A patch of helices and loops on the periplasmic divalent cation tolerance protein from Actinomycetes poses a mixed chemical problem. Acidic and other polar side chains lie among alanines, a leucine and a phenylalanine, so a binder must cover nonpolar surface without leaving the neighboring charges stranded. The binder here is a nanobody. All structures, and all verdicts on whether binding rises, falls or holds, come from computation rather than measurement.

Target: MSGQLATLGSAIRSERDDVTDEHVVVISTTDSAESAAELAKAIVDARLAACVQVSSPIRSVYRWDGVVQDDQEWQLWIKSARDRLDELTAFIKANHSYDTPEVVALPIVGGNPDYLKWITDETRG

Starting nanobody: QVQLVESGGALVQPGGSLRLSCAASGFTVSEAISRWYRQAPGKEREWVAGMLRVGGYTSYEDSVKGRFTISRDDARNTVYLQMNSLKPEDTAVYYCNVYRGSDYWGQGTQVTVSS

In silico complex, binder last:
Amino acid sequence: MSGQLATLGSAIRSERDDVTDEHVVVISTTDSAESAAELAKAIVDARLAACVQVSSPIRSVYRWDGVVQDDQEWQLWIKSARDRLDELTAFIKANHSYDTPEVVALPIVGGNPDYLKWITDETRG
Amino acid sequence: QVQLVESGGALVQPGGSLRLSCAASGFTVSEAISRWYRQAPGKEREWVAGMLRVGGYTSYEDSVKGRFTISRDDARNTVYLQMNSLKPEDTAVYYCNVYRGSDYWGQGTQVTVSS
Repeated sequence: MSGQLATLGSAIRSERDDVTDEHVVVISTTDSAESAAELAKAIVDARLAACVQVSSPIRSVYRWDGVVQDDQEWQLWIKSARDRLDELTAFIKANHSYDTPEVVALPIVGGNPDYLKWITDETRG
Repeated sequence: QVQLVESGGALVQPGGSLRLSCAASGFTVSEAISRWYRQAPGKEREWVAGMLRVGGYTSYEDSVKGRFTISRDDARNTVYLQMNSLKPEDTAVYYCNVYRGSDYWGQGTQVTVSS
């Protein structure tokens, strides 16, 4: 009886692991619409993301060098595969308008499997 | 001190080509984002093209895609804009811009496309 439950649990975990790729949303910000557009296009051209969505302007409040700032910024929402994250991070750091850019990854815990497969397929290479 | 000097602006006929140059001194262009802007009479200055610092990645405003090419010669410390298939609506003063935390601007060079 316990062997059947262990076998079933193992089969379920194995099947899930076989078909599931890990995906992330990476968030970054820039100080201008131009910088956001330039970086977004470059990320996709480099096949480091399937899609980069650029927000309308946001208001950012933060402390920098001891002074509270209140600035307008643009967010990038970057849809990528987990296995591209290190290269994507290095790419953003090398090409960002800031010296210390925000690069934060959030796991995609699930979604439309066709969309997630598209993310995987567009980030090979 | 940083200096950007644009050159190559001229009067050309529709369908013609020009290459604009932006020679930099006091600044290394490969350390910055390189851009071209333009300003037509009575209009706001608009972004035309950009090139990121690393990897040669470029981007363009929709109306110039396929006709304009931004490039950079790091040995000559110079940014270029190759403009092909020019149209009267491309008539503007073209400005070189380099950006890394701060903007640096050239004086502009006039491009006039007229029959």

Numbering runs sequentially along each chain, with no antibody scheme. Every mutation is in the binder. Each mutant is built on and compared with the template, the best design so far, which carries forward unless a mutant replaces it.

## Mutant 1

Binder I33 rests against target S97, which binder G101 only grazes. Does I33W + G101Q affect binding?

Prediction: It seems to: binding weakens. W33 reaches target S35, E38, L39 and N95, and Q101 hydrogen-bonds to target S97 and D99. However, binder L52 loses target L39 and binder S59 loses target E38, so the bulky indole may be displacing its neighbors.

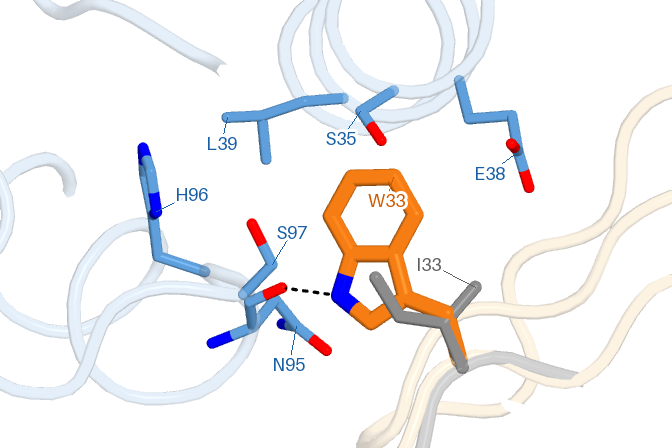
I33W beside target S35, E38, L39 and N95, with the old side chain gray, the new one orange and target residues blue. Dashes in these pictures mark polar contacts in a single prediction; some don't hold up in repeat predictions, and the text doesn't count them.

## Mutant 2

Binder Y57, in CDR2, lies against target A42, D45, A46 and F91. Is Y57K likely to be harmful?

Prediction: Yes, likely very harmful. No reliable complex emerges. Lysine could in principle pair with target D45, but this mostly nonpolar patch probably needs a ring's broad face.

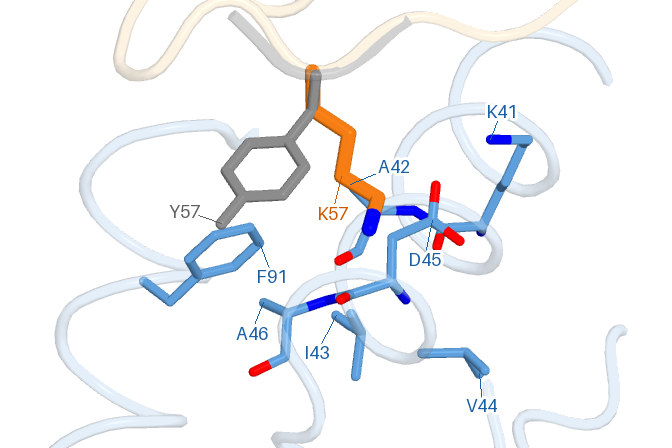
Y57K overlaid on the template's pose, near target A42, D45, A46 and F91.

## Mutant 3

Binder R53 hydrogen-bonds to the backbone of target K93, A94 and H96, while Y57 covers the patch around target F91. Could R53I + Y57W boost binding?

Prediction: Yes, it likely does, and this becomes the template. I53 gives up the arginine's side-chain bonds, keeps a backbone bond to target N95 and nestles against that residue. W57 touches the same residues as the tyrosine. Better nonpolar coverage is a plausible reason, though neither mutation can take the credit alone.

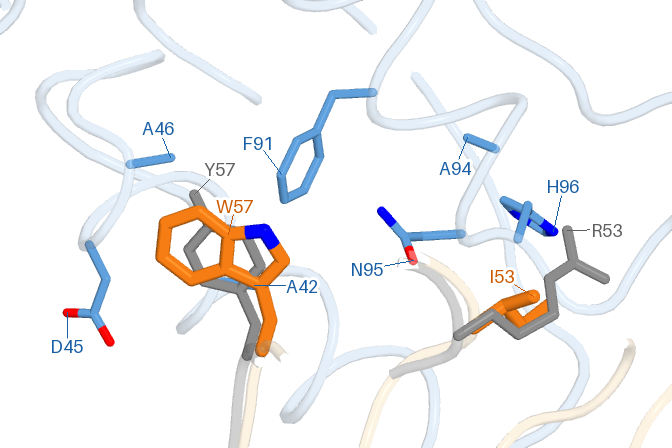
R53I + Y57W with target A42, D45, A46, F91 and N95.

## Mutant 4

Binder R35, in CDR1, forms a salt bridge with target E38 and a hydrogen bond with target S35. Binder S59 now touches target K41. Judge R35Y + S59W: does binding drop?

Prediction: Yes, it drops steeply, and the binder's placement becomes uncertain. Tyrosine cannot supply the charge that pairs with target E38, and tryptophan may also crowd position 59.

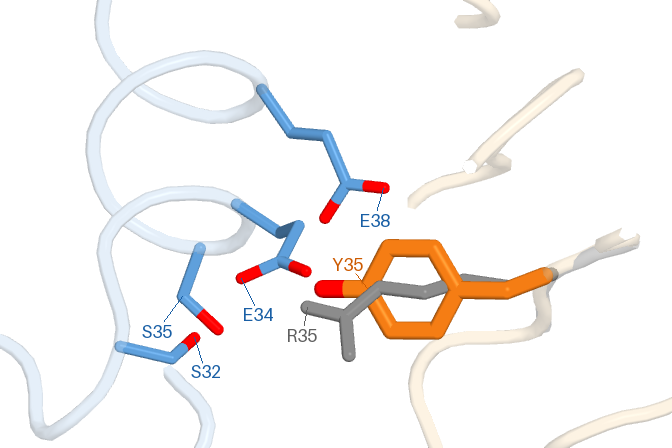
R35Y overlaid on the template's pose, near target E34, S35 and E38.

## Mutant 5

Binder R35 pairs with target E38, while V54 touches target A94 and bonds through its backbone to target N95. Does R35Y + V54I affect binding?

Prediction: It seems to: binding weakens greatly, with no trustworthy arrangement of the chains. Tyrosine at 35 is common to this mutant and the previous one, which casts suspicion on the lost salt bridge.

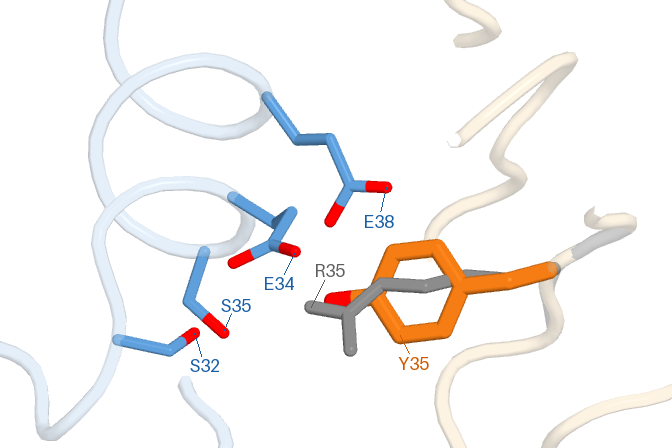
R35Y overlaid on the template's pose, with target S32, E34, S35 and E38.

## Mutant 6

Binder G50, in CDR2, just brushes target E38. Is G50K likely to be harmful?

Prediction: Yes, likely severely so, and no dependable binding mode appears. A positive charge beside a glutamate looks attractive, but binder R35 and W47 already engage that residue, and there may be no room for another side chain.

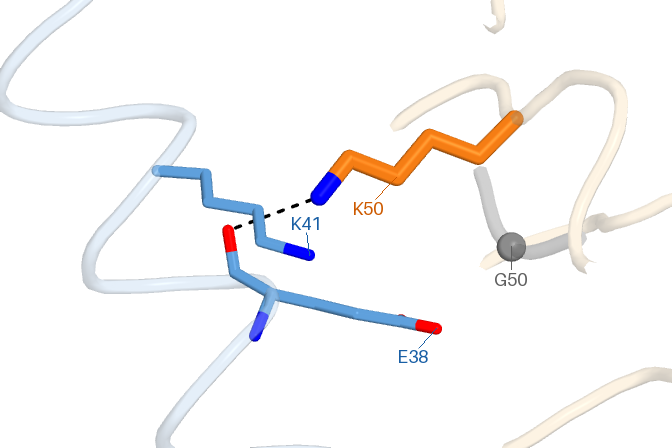
G50K near target E38 and K41.

## Mutant 7

Binder I33 meets target S97, and L52 lies against target E38, L39 and N95. Could I33V + L52A boost binding?

Prediction: No, it likely reduces binding sharply, leaving the complex poorly defined. Both mutations remove carbon, probably opening gaps in the middle of the interface.

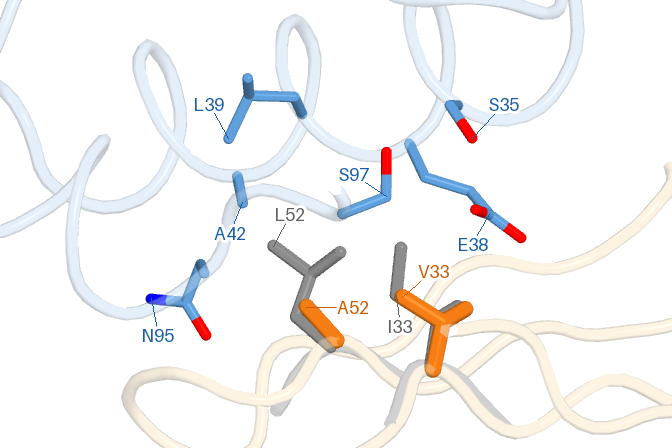
I33V + L52A overlaid on the template's pose, near target E38, L39, N95 and S97.

## Mutant 8

Binder L52 contacts target E38, L39 and N95, and S59 sits by target K41. Judge L52Q + S59Y: does binding drop?

Prediction: Yes, it falls a long way, and the model settles on no convincing fit. Glutamine brings a polar amide to the nonpolar target L39, while tyrosine adds bulk at 59. Either could be responsible.

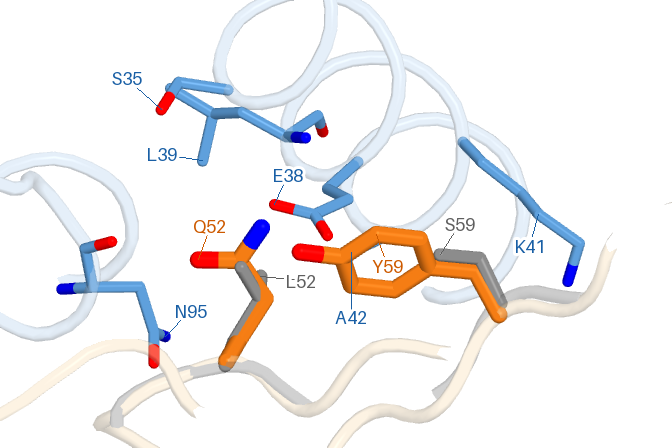
L52Q + S59Y overlaid on the template's pose, near target E38, L39, K41 and N95.

## Mutant 9

Binder I33 and I53 lean on target S97 and N95, respectively. Does I33V + I53L affect binding?

Prediction: It seems to: binding weakens drastically, and the docking is unreliable. The contacts do not explain so large an effect from such conservative mutations, though exact shape may matter.

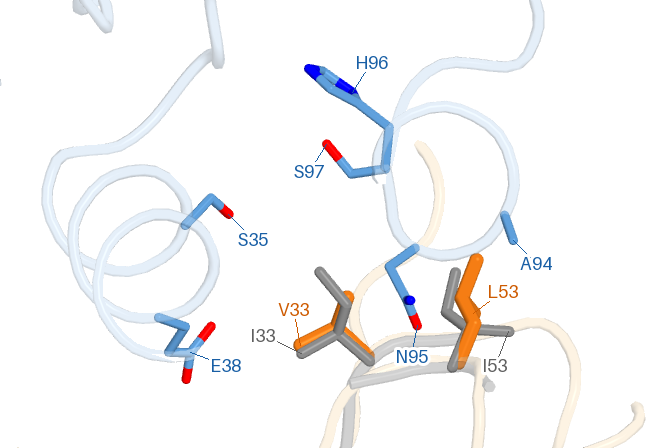
I33V + I53L overlaid on the template's pose, near target N95, H96 and S97.

## Mutant 10

Binder I33 touches target S97, and R35 engages target S35 and E38. Is I33V + R35K likely to be harmful?

Prediction: Yes, likely very harmful, with no credible complex. Lysine keeps the charge but lacks arginine's reach and flat, multipronged tip. Still, I33V appears in other heavy losses, so lysine cannot be singled out.

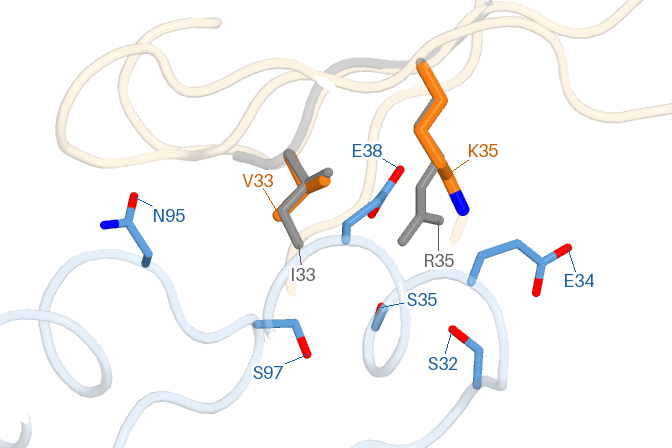
I33V + R35K overlaid on the template's pose, near target S35, E38 and S97.

## Mutant 11

Binder I33 contacts target S97, and I53 contacts target N95. Could I33Y + I53L boost binding?

Prediction: No, it likely cuts binding heavily, and the binder finds no clear seat. A ring may be too bulky at 33, although I53L, shared with mutant 9, is also suspect.

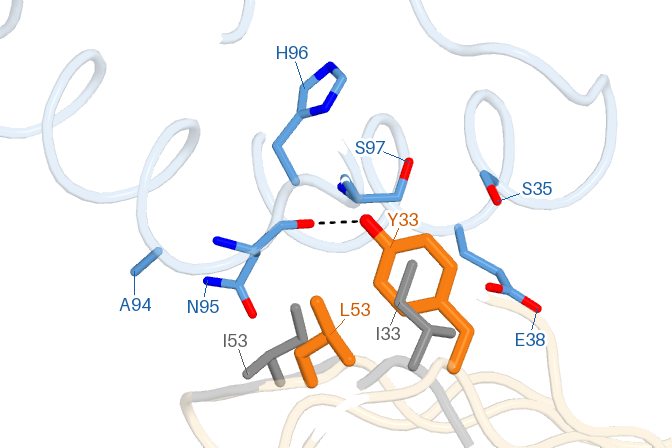
I33Y + I53L near target S35, E38, N95 and S97.

## Mutant 12

Binder R35 holds target E38, and the backbone of I53 bonds to target N95. Judge R35T + I53P: does binding drop?

Prediction: Yes, it plunges, and no well-supported structure results. Threonine is short and uncharged, while proline lacks a backbone NH and could distort CDR2. Both contacts may suffer.

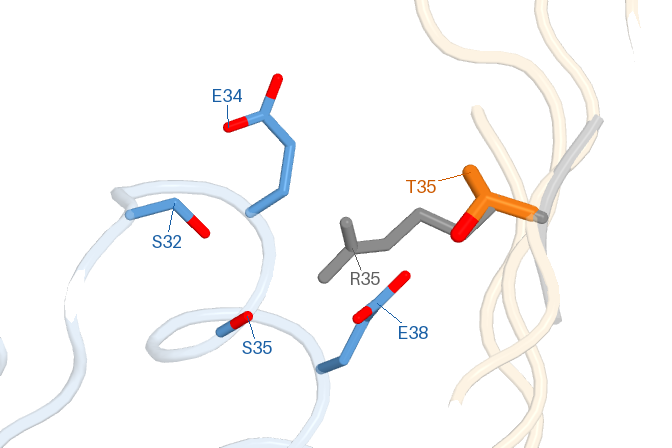
R35T overlaid on the template's pose, near target E34, S35 and E38.

## Mutant 13

In CDR3, binder Y99 hydrogen-bonds to target D31 and touches target S97, while R100 forms a salt bridge with target D99. Does Y99I + R100K affect binding?

Prediction: It seems to: binding improves, making this the new template. I99 keeps only the contact with target S97, and K100 merely skims target H96, S97 and D99. Elsewhere, binder Y37 and W47 settle against target E34 and E38, respectively, while binder L52 leaves E38. The local contacts do not explain the gain, but a smaller CDR3 may let the framework seat better.

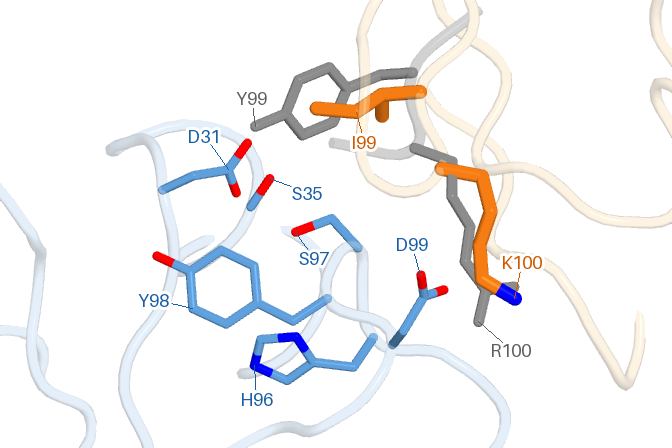
Y99I + R100K with target D31, H96, S97 and D99.

## Mutant 14

Binder R35 bonds to target S35 and E38, while K100 lightly touches target H96, S97 and D99. Is R35N + K100R likely to be harmful?

Prediction: Yes, likely highly harmful. N35 scarcely reaches target E38, and R100 only grazes target S97 without regaining its salt bridge. Earlier templates tolerated R100, so the lost charge pair at 35 is the likelier cause.

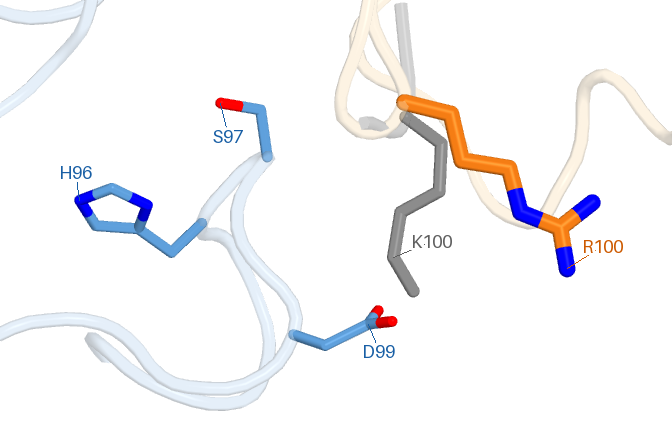
K100R near target H96, S97 and D99.

## Mutant 15

Binder R35 pairs with target E38, and G50 sits at that glutamate's edge. Could R35S + G50D boost binding?

Prediction: No, it likely reduces binding greatly, and the chains have no secure arrangement. The mutations remove a positive partner and add a negative neighbor, which probably repels target E38.

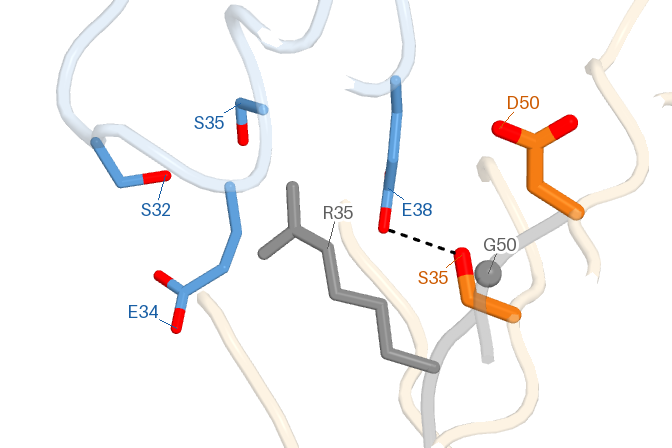
R35S + G50D near target E34, S35 and E38.

## Mutant 16

Binder I33 lies against target S97. Judge I33D: does binding drop?

Prediction: Yes, it drops markedly. The binder docks differently, with D33 forming a salt bridge to target R84. The original, acid-rich site probably disfavors a carboxylate in place of a nonpolar side chain, and the new ion pair does not compensate.

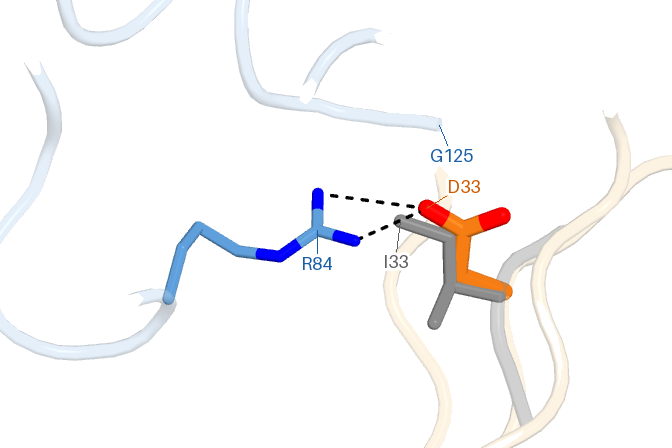
I33D near target R84 and G125, with the template overlaid on the mutant's pose.

## Mutant 17

Binder I53 touches target N95, and W57 covers target A42, D45, A46 and F91. Does I53R + W57Y, which restores the starting residues, affect binding?

Prediction: It seems to: binding weakens. R53 bonds to the backbone of target A94, and Y57 covers the same patch as before. Binder T58 gains a backbone bond to target K41, but binder G101 loses one to target S97. This supports the more hydrophobic pair without separating its members.

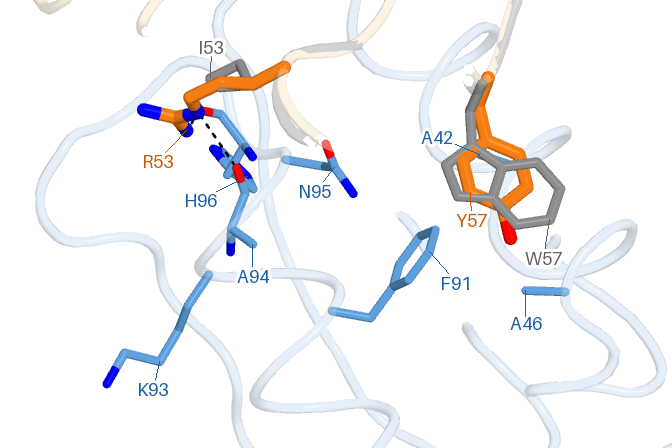
I53R + W57Y with target A42, A46, F91, A94 and N95.

## Mutant 18

Binder I99 rests on target S97. Is I99Q likely to be harmful?

Prediction: No, likely beneficial, and it becomes the template. Q99 keeps that contact and hydrogen-bonds to target D31, although binder R35 loses its bond to target S35. Glutamine plausibly suits this polar spot by offering a donor, as tyrosine did, without the ring's bulk.

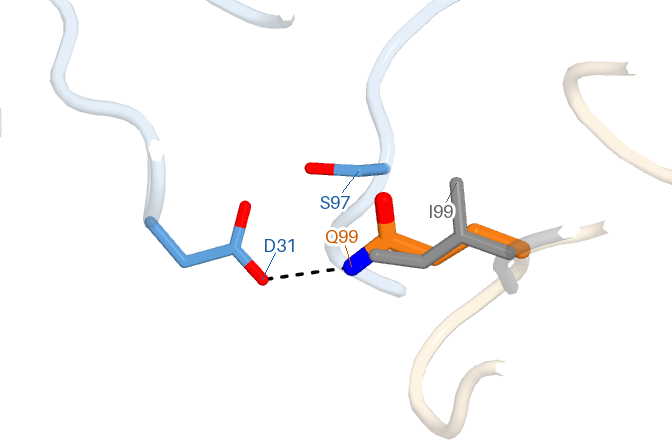
I99Q with target D31 and S97.

## Mutant 19

Binder G50 makes only glancing contact with target E38. Could G50R boost binding?

Prediction: No, it likely reduces binding severely, and no believable complex forms. As with lysine, lack of space probably outweighs any attraction to the glutamate.

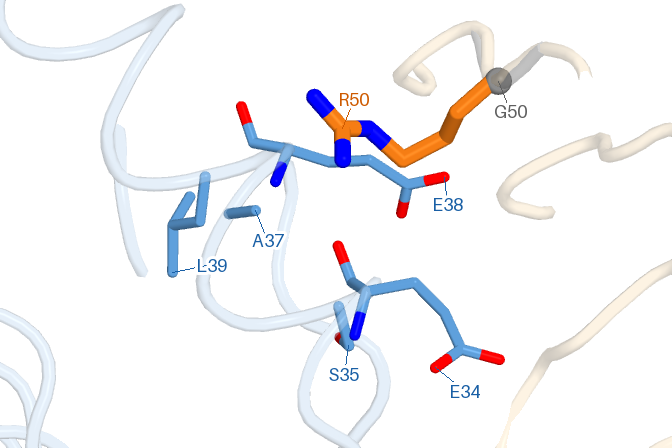
G50R overlaid on the template's pose, near target E34, S35 and E38.

## What the target wants

The best design is mutant 18, which carries R53I + Y57W + Y99Q + R100K. It is predicted to bind far better than the starting nanobody, with a confidently modelled interface.

Final nanobody: QVQLVESGGALVQPGGSLRLSCAASGFTVSEAISRWYRQAPGKEREWVAGMLIVGGWTSYEDSVKGRFTISRDDARNTVYLQMNSLKPEDTAVYYCNVQKGSDYWGQGTQVTVSS

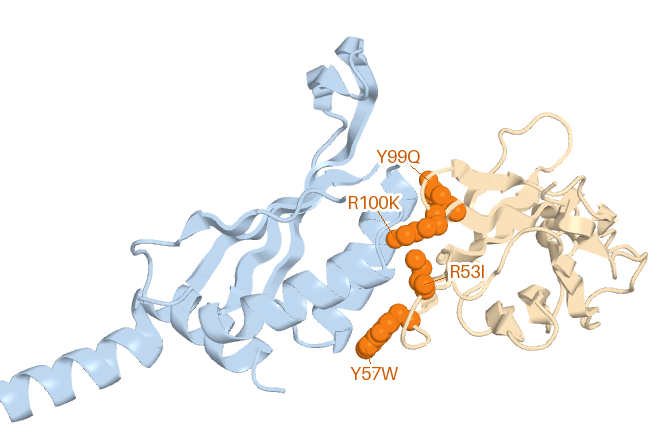
The final complex, with the target pale blue, the binder pale orange and the side chains that differ from the start as orange spheres.

The predictions favor arginine at binder position 35 to pair with target E38, flanked by framework Y37 and W47, which contact target E34 and E38. Every mutant lacking that arginine fares far worse, though each also carries a second mutation. Position 50 is best left as glycine.

They also favor nonpolar side chains of the right shape: binder I33 against target S97, L52 against target L39 and N95, and I53 and V54 along target A94 and N95, where the binder's backbone supplies the hydrogen bonds. Position 57 needs an aromatic ring over target A42, A46 and F91, with tryptophan preferred when paired with I53. In CDR3, binder Q99 offers a donor to target D31, while K100 and G101 bond to the target's backbone from H96 to Y98.

The predictions argue against lysine at 57, long charged side chains at 50 and aspartate at 33. Less certainly, since these come only in pairs, they disfavor resizing 33, making 52 smaller or polar, placing leucine or proline at 53, and putting a ring at 59. A charge that complements this acidic site seems useful only where it also fits.